# Substitutions in a minibinder directed at a Hyphomonas response regulator

A methionine on a surface helix was the most distinctive residue of the binding site, forming a nonpolar strip with a leucine and a valine, bordered by acidic side chains. The target was a response regulator from Hyphomonas sp., possibly a single domain of that protein. All structures and binding outcomes described here were computed, and none was measured.

Target sequence: MVVDDVEMNRDLIEVGLSASGHNVASFASAPEAIQALIEGAVFDVILMDIQMPDMDGQTATRRIREMTGVASRIPIVALTANGLDSHAAEYEAAGMDAHLPKPIDMKALNGLIARLMRQNTEKESRCAA

Starting binder sequence: SEFERTRERIVDLVDEGTAESREQAFEALEELKRIAREARAGRRALRRMRRQRRLLIEYVLIKFYAPGSYDSPRELERALRRQRRRVLRAMRQ

The predicted pose of the binder on its target:
Amino acid sequence: MVVDDVEMNRDLIEVGLSASGHNVASFASAPEAIQALIEGAVFDVILMDIQMPDMDGQTATRRIREMTGVASRIPIVALTANGLDSHAAEYEAAGMDAHLPKPIDMKALNGLIARLMRQNTEKESRCAA
Amino acid sequence: SEFERTRERIVDLVDEGTAESREQAFEALEELKRIAREARAGRRALRRMRRQRRLLIEYVLIKFYAPGSYDSPRELERALRRQRRRVLRAMRQ
């Protein structure tokens, strides 16, 4: 799942991840993504943009963590405008498992997804790789 | 055509490689999607347009969104040259 309010960001991530063999569903807003999870859509990882106009990524993450069932445990990666570690505590407090700076490095993203999927099987919390 | 002019502009913008050209390449890629959606083209022509846009997105990804993926400027340059050739070959068809 990719959640970003900018269509071109969604297109870029979709193209990059599909080239690596991932299935991508993209959403223009956090409310739309949350609604899909409520309706029972299943995802292995969520890529969550932080700065969105209606609901920011931290608020969306907190709401997802309050859900019942497997959706509340999906690894969530924050997509940040920069790679400053000073915000890592804020992302962790919201319930995010990792963060990646923009511009997104597709090699780093694929490596992080693989790591988070392995660690999610072991029920562990995560910080950025 | 407008589609062809826009795709050529995107190649030039990626070659230039500035923050401003990145923003302009974003806008041009969105414009390509709009042009293809509004076209009264057949299924084969629409597939070619979508493939060409996808190749251009990959070129933008390498230039602006993958600098950390490469261990050296030489590896990045090789990847950019390879993708640029793929784009230009597709545009000639």

In the starting model, binder helices 2 and 3 lay against this strip, made of target Met8, Leu12 and Val15. Basic binder residues paired with target Glu7 and Asp11, while helix 3 also reached the target loop containing Pro103. Each design was made from, and compared with, the best sequence up to that point, termed the parent sequence.

## V60Y

Val60, in binder helix 3, made only glancing contact with target Leu12. Its substitution with tyrosine reduced predicted binding, and the parent sequence was kept. The design could not be placed reliably on the target, so its contacts were unknown. A large phenolic ring may have been difficult to accommodate at this marginal position.

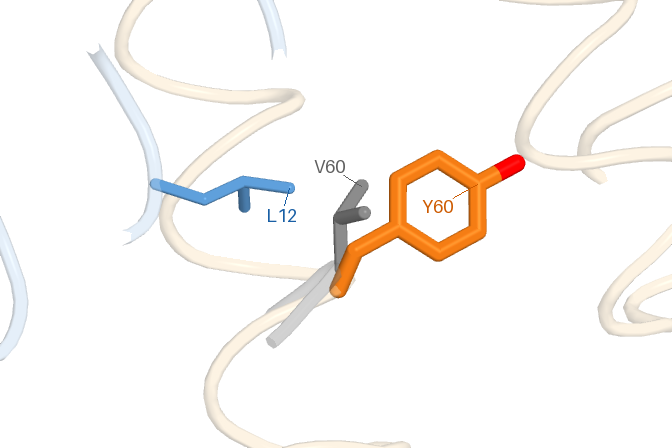
V60Y beside target Leu12, with the old side chain in gray, the new one in orange and the target residue in blue. In every panel, a dashed line is a polar contact in that particular model; the discussion ignores those that don't recur across predictions.

## L29Y

Leu29, in binder helix 2, rested against target Met8. With tyrosine in its place, predicted binding was stronger, and L29Y was carried forward.

Tyr29 kept the Met8 contact and added a hydrogen bond to target Asp11. Elsewhere, binder Glu30 gained a hydrogen bond to the Met8 backbone, Arg37 formed a salt bridge with target Glu7, and Leu61 reached target Gly16. Binder Phe26 lost contact with target Leu12, Ile57 with target Val15, and Arg53 no longer paired with Asp11. A longer side chain that still covered Met8 may have suited the site, although the gain could not be assigned to any single interaction.

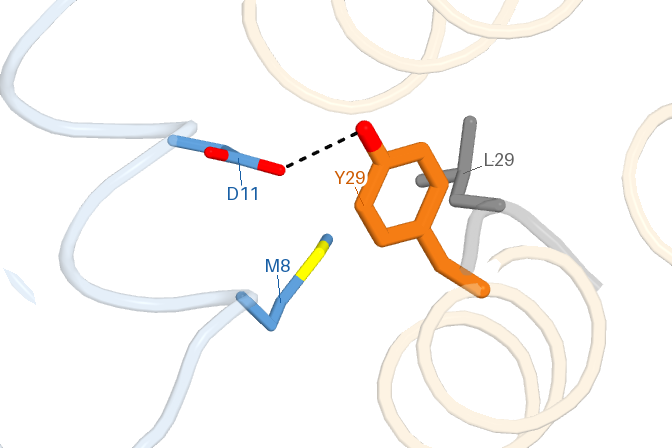
L29Y with target Met8 and Asp11.

## I57L

Binder Ile57, in helix 3, lay against target Met8, Asp11 and Leu12 and was changed to its isomer, leucine. Predicted binding was much weaker, so isoleucine stayed. No dependable model of the complex emerged. Leucine branches one carbon farther from the backbone, which suggested that this position depended on shape as well as hydrophobicity.

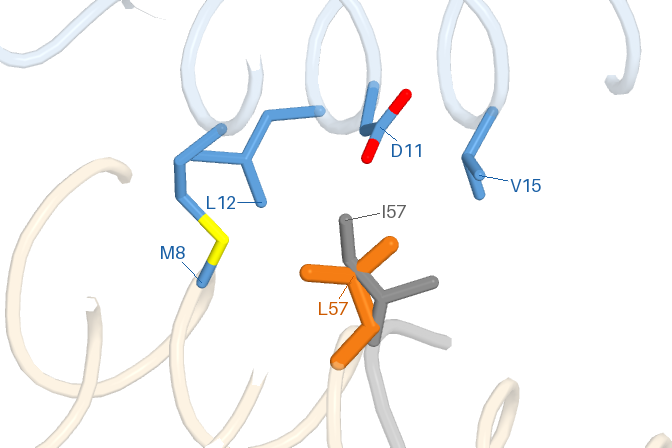
I57L among target Met8, Asp11, Leu12 and Val15.

## R22Q

This design placed glutamine at Arg22, a helix 2 residue that leaned on target Pro103. Predicted binding was sharply reduced, and the substitution was dropped. The binding geometry was uncertain, but the shorter, neutral glutamine may have lacked the reach that let arginine lie along the proline ring.

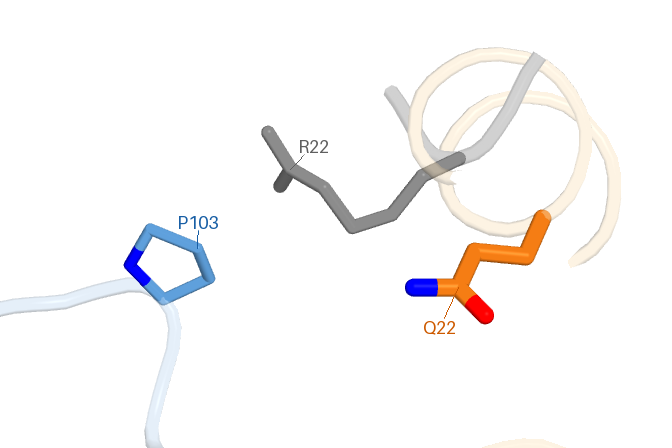
R22Q overlaid on the parent pose, near target Pro103.

## Y65H

Tyr65, in binder helix 3, contacted target Leu12 and Pro103, and its backbone was hydrogen-bonded to that of target Met106. Histidine at this position gave far weaker predicted binding and was not retained. The resulting pose was too uncertain to interpret. The smaller, more polar imidazole probably spanned the space between the target's helix and loop less well.

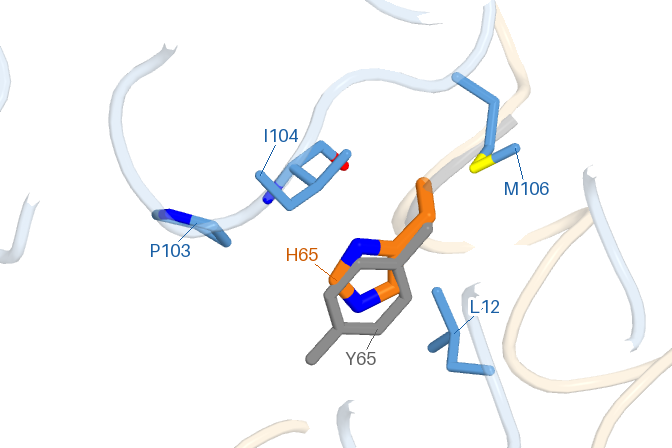
Y65H with target Leu12, Pro103, Ile104 and Met106.

## Y29M

Methionine replaced binder Tyr29, which had covered target Met8 and both touched and hydrogen-bonded to target Asp11. Predicted binding improved, and this design became the parent sequence.

Met29 contacted Met8 alone. Binder Phe26 regained target Leu12, Arg53 recovered its salt bridge with Asp11, and Ile57 exchanged Met8 for target Val15. Binder Glu30 lost its hydrogen bond to the Met8 backbone but also no longer sat near the like charge of target Glu7. The tyrosine hydrogen bond was thus dispensable in the model. A long, flexible side chain plausibly reached Met8 better than leucine while leaving its neighbors more room than tyrosine.

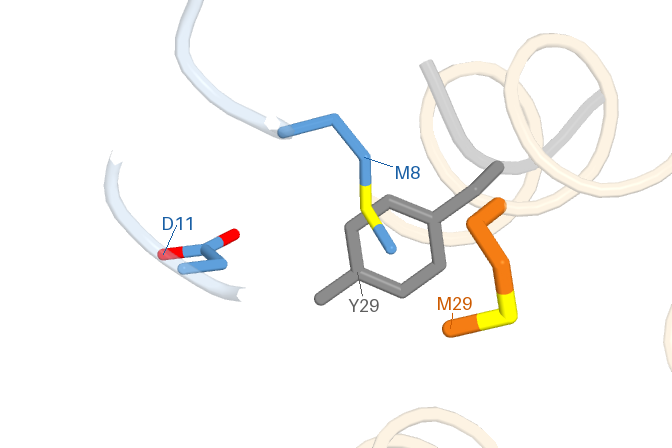
Y29M next to target Met8 and Asp11.

## Y65L

Binder Tyr65, still bridging target Leu12 and Pro103 and bonded through its backbone to target Met106, was changed to leucine. The design showed greatly reduced predicted binding and was set aside. It had no reliable pose. Because leucine is nonpolar, the result implied that hydrophobicity alone did not replace the length and flat face of tyrosine.

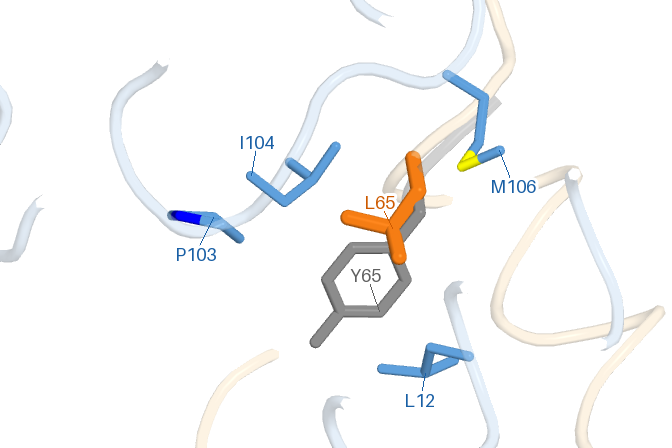
Y65L beside target Leu12, Pro103, Ile104 and Met106.

## L61N

Leu61, in binder helix 3, sat among target Leu12, Val15, Gly16 and Met106. When it was replaced by asparagine, predicted binding was weaker, and leucine was kept.

Asn61 hydrogen-bonded to the Leu12 backbone and still touched Val15, while binder Ile57 gained contact with target Asp11. The Gly16 and Met106 contacts disappeared. The new hydrogen bond apparently did not repay the lost nonpolar packing and the cost of removing water from an amide.

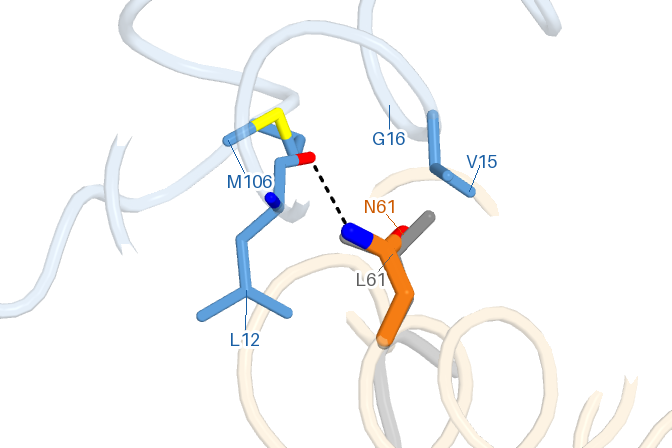
L61N among target Leu12, Val15, Gly16 and Met106.

## S69Y

Tyrosine was introduced at binder Ser69, a helix 3 residue that only grazed target Met106 and Lys107 in the parent model. Predicted binding was much weaker, leaving the parent sequence in place. No trustworthy arrangement of the chains was obtained. The ring may have crowded the target, but the slight contacts of serine did not explain so large an effect.

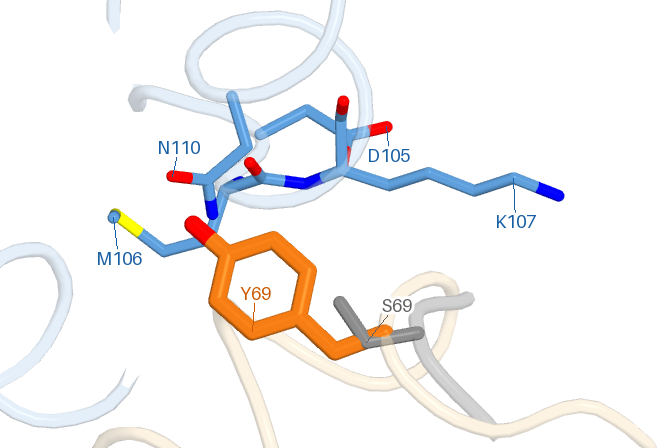
S69Y overlaid on the parent pose, with target Asp105, Met106, Lys107 and Asn110.

## Y65Q

Glutamine was substituted for binder Tyr65, which lay against target Leu12 and Pro103 and shared a backbone hydrogen bond with target Met106. This strongly reduced predicted binding, and tyrosine remained. The new contacts could not be determined. Like histidine and leucine, glutamine could in principle make the same backbone bond, so the shared loss pointed to a need for the large aromatic side chain.

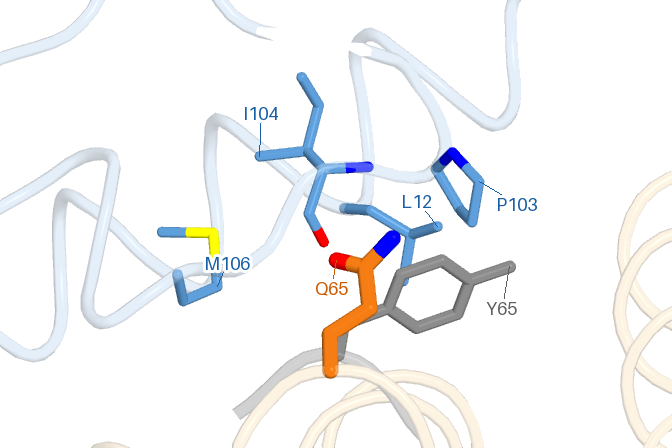
Y65Q superimposed on the parent pose, with target Leu12, Pro103, Ile104 and Met106.

## V60A

Binder Val60, in light contact with target Leu12, was shortened to alanine. Predicted binding proved far weaker, and the design was discarded. Its placement on the target was unresolved, and the minor Leu12 contact did not account for the loss. Since both larger and smaller residues had fared worse, valine may have helped position neighboring binder side chains.

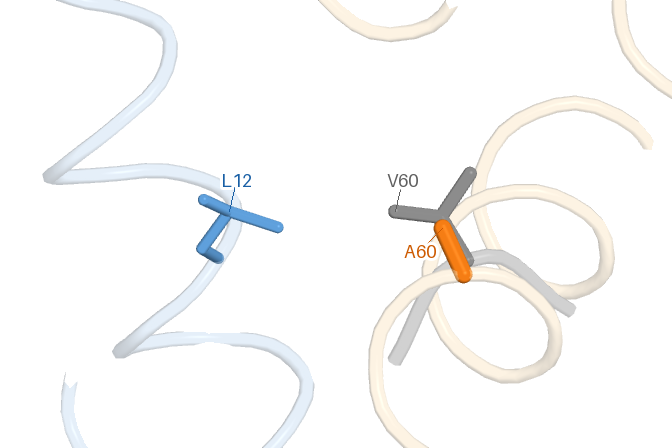
V60A near target Leu12.

## K33Q

Lys33, in binder helix 2, lay along target Glu7 and formed salt bridges with it and with target Asp11. Substitution with glutamine gave stronger predicted binding, and K33Q joined Met29 in the parent sequence.

Gln33 stayed against Glu7 and hydrogen-bonded to it, and binder Ile57 gained contact with Asp11. Binder Arg37 and Arg53 already paired with these acidic residues, so the lysine charge may have been redundant. A neutral amide could have preserved a polar contact at a lower desolvation cost.

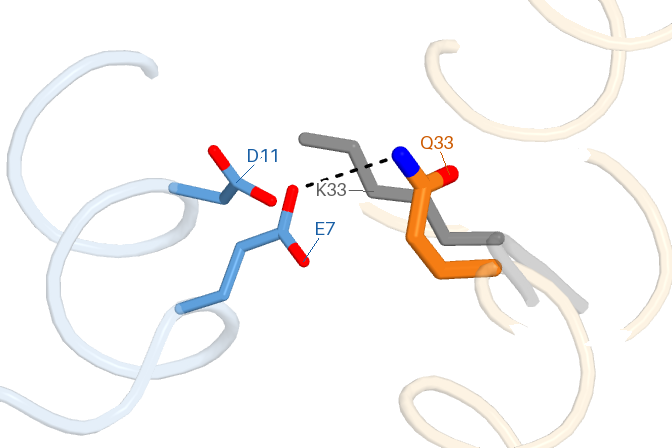
K33Q facing target Glu7 and Asp11.

## E58M

Glu58, in binder helix 3, just brushed target Val15 and was replaced by methionine. Predicted binding was greatly reduced, so glutamate was retained. Met58 did settle against Val15, and the contacts therefore did not explain the outcome. Glutamate may have stabilized the arginine-rich binder through internal charge interactions.

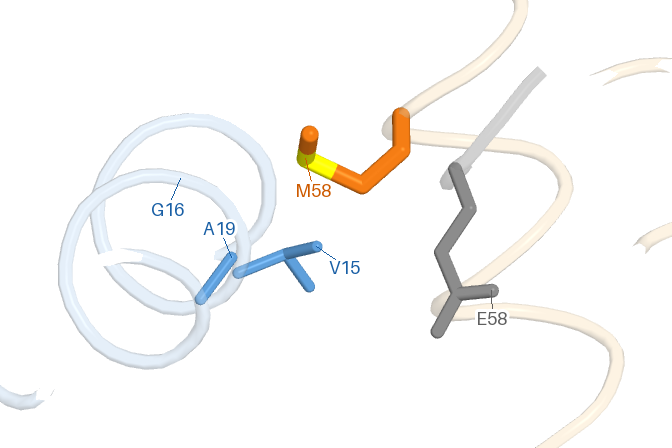
E58M with target Val15, Gly16 and Ala19.

## I57F

Phenylalanine took the place of binder Ile57, which now contacted target Asp11, Leu12 and Val15. The design had much weaker predicted binding and was not carried forward. No credible pose was found. The rigid ring was probably too bulky, consistent with the narrow shape preference suggested by I57L.

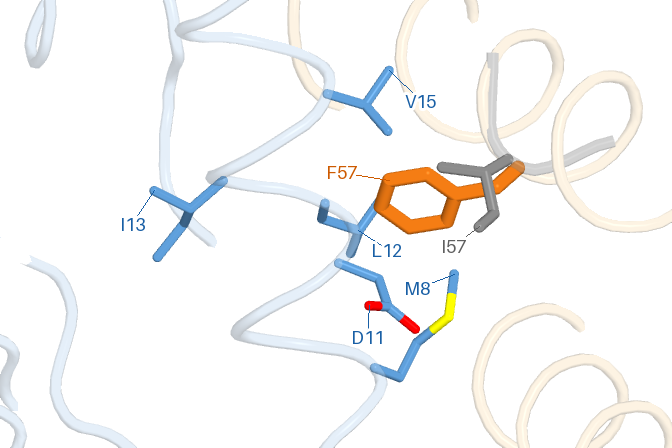
I57F overlaid on the parent pose, with target Met8, Asp11, Leu12, Ile13 and Val15.

## F26Q

Phe26, in binder helix 2, covered target Val6, Met8, Asn9 and Leu12. Changing it to glutamine sharply reduced predicted binding, and phenylalanine was kept. Gln26 retained Met8 and hydrogen-bonded to Asn9, but lost Val6 and Leu12. As with L61N, a hydrogen bond seemed a poor exchange for broad nonpolar coverage.

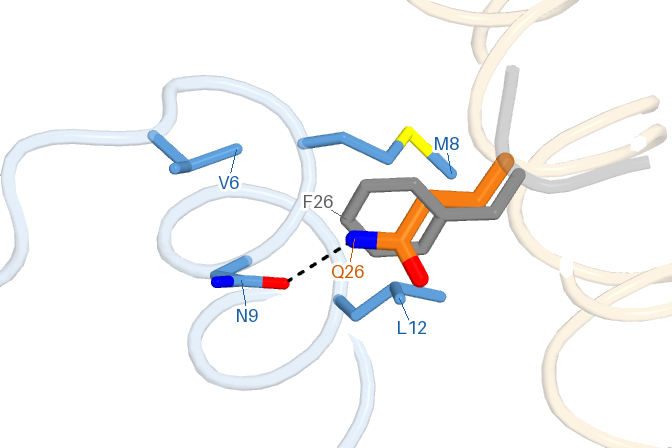
F26Q among target Val6, Met8, Asn9 and Leu12.

## R54L

Binder Arg54, in helix 3, rested on target Val15 and was changed to leucine. Predicted binding was far weaker, and the parent sequence stood. The complex was too uncertain for contacts to be assigned. Leucine may have been too short to reach Val15, or the positive charge may have helped near the target's acidic surface.

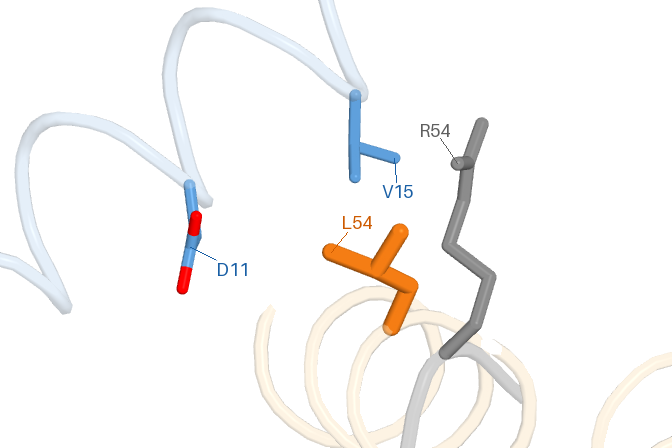
R54L near target Asp11 and Val15.

## Final design: L29M+K33Q

The best design overall carried L29M+K33Q, with Met29 reached by way of tyrosine. Its predicted binding was much stronger than that of the starting binder, and its interface was modelled with confidence.

Final binder sequence: SEFERTRERIVDLVDEGTAESREQAFEAMEELQRIAREARAGRRALRRMRRQRRLLIEYVLIKFYAPGSYDSPRELERALRRQRRRVLRAMRQ

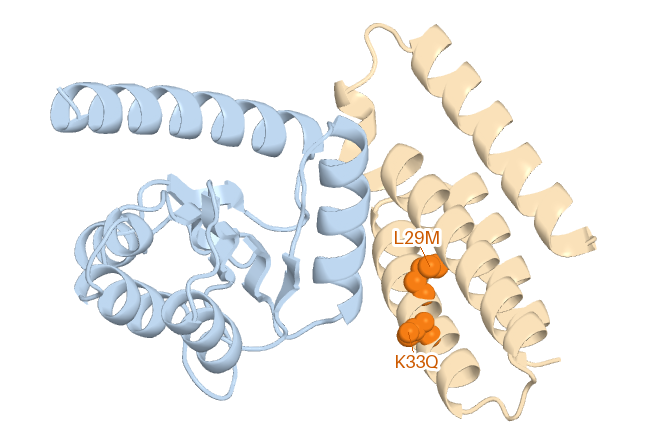
The whole final complex, with the target in pale blue, the binder in pale orange and the L29M+K33Q side chains as orange spheres.

## What the predictions favored

The predictions favored close nonpolar coverage of target Met8, Leu12 and Val15, extending to Pro103 and Met106. On the binder, this meant large aromatic rings at Phe26 and Tyr65, the β-branched shape of Ile57, an aliphatic Leu61, and a flexible methionine at position 29 in preference to tyrosine or leucine. At target Glu7 and Asp11, they favored neutral binder Gln33 alongside salt bridges from Arg37 and Arg53.

The predictions disfavored trading nonpolar packing for hydrogen bonds at binder positions 26 and 61, reshaping Ile57, shrinking Tyr65, or resizing Val60. Around the rim, they favored keeping the long, charged Arg22 and Arg54, the acidic Glu58 and the small Ser69, where sparse contact with the target did not mean that a residue could be freely replaced.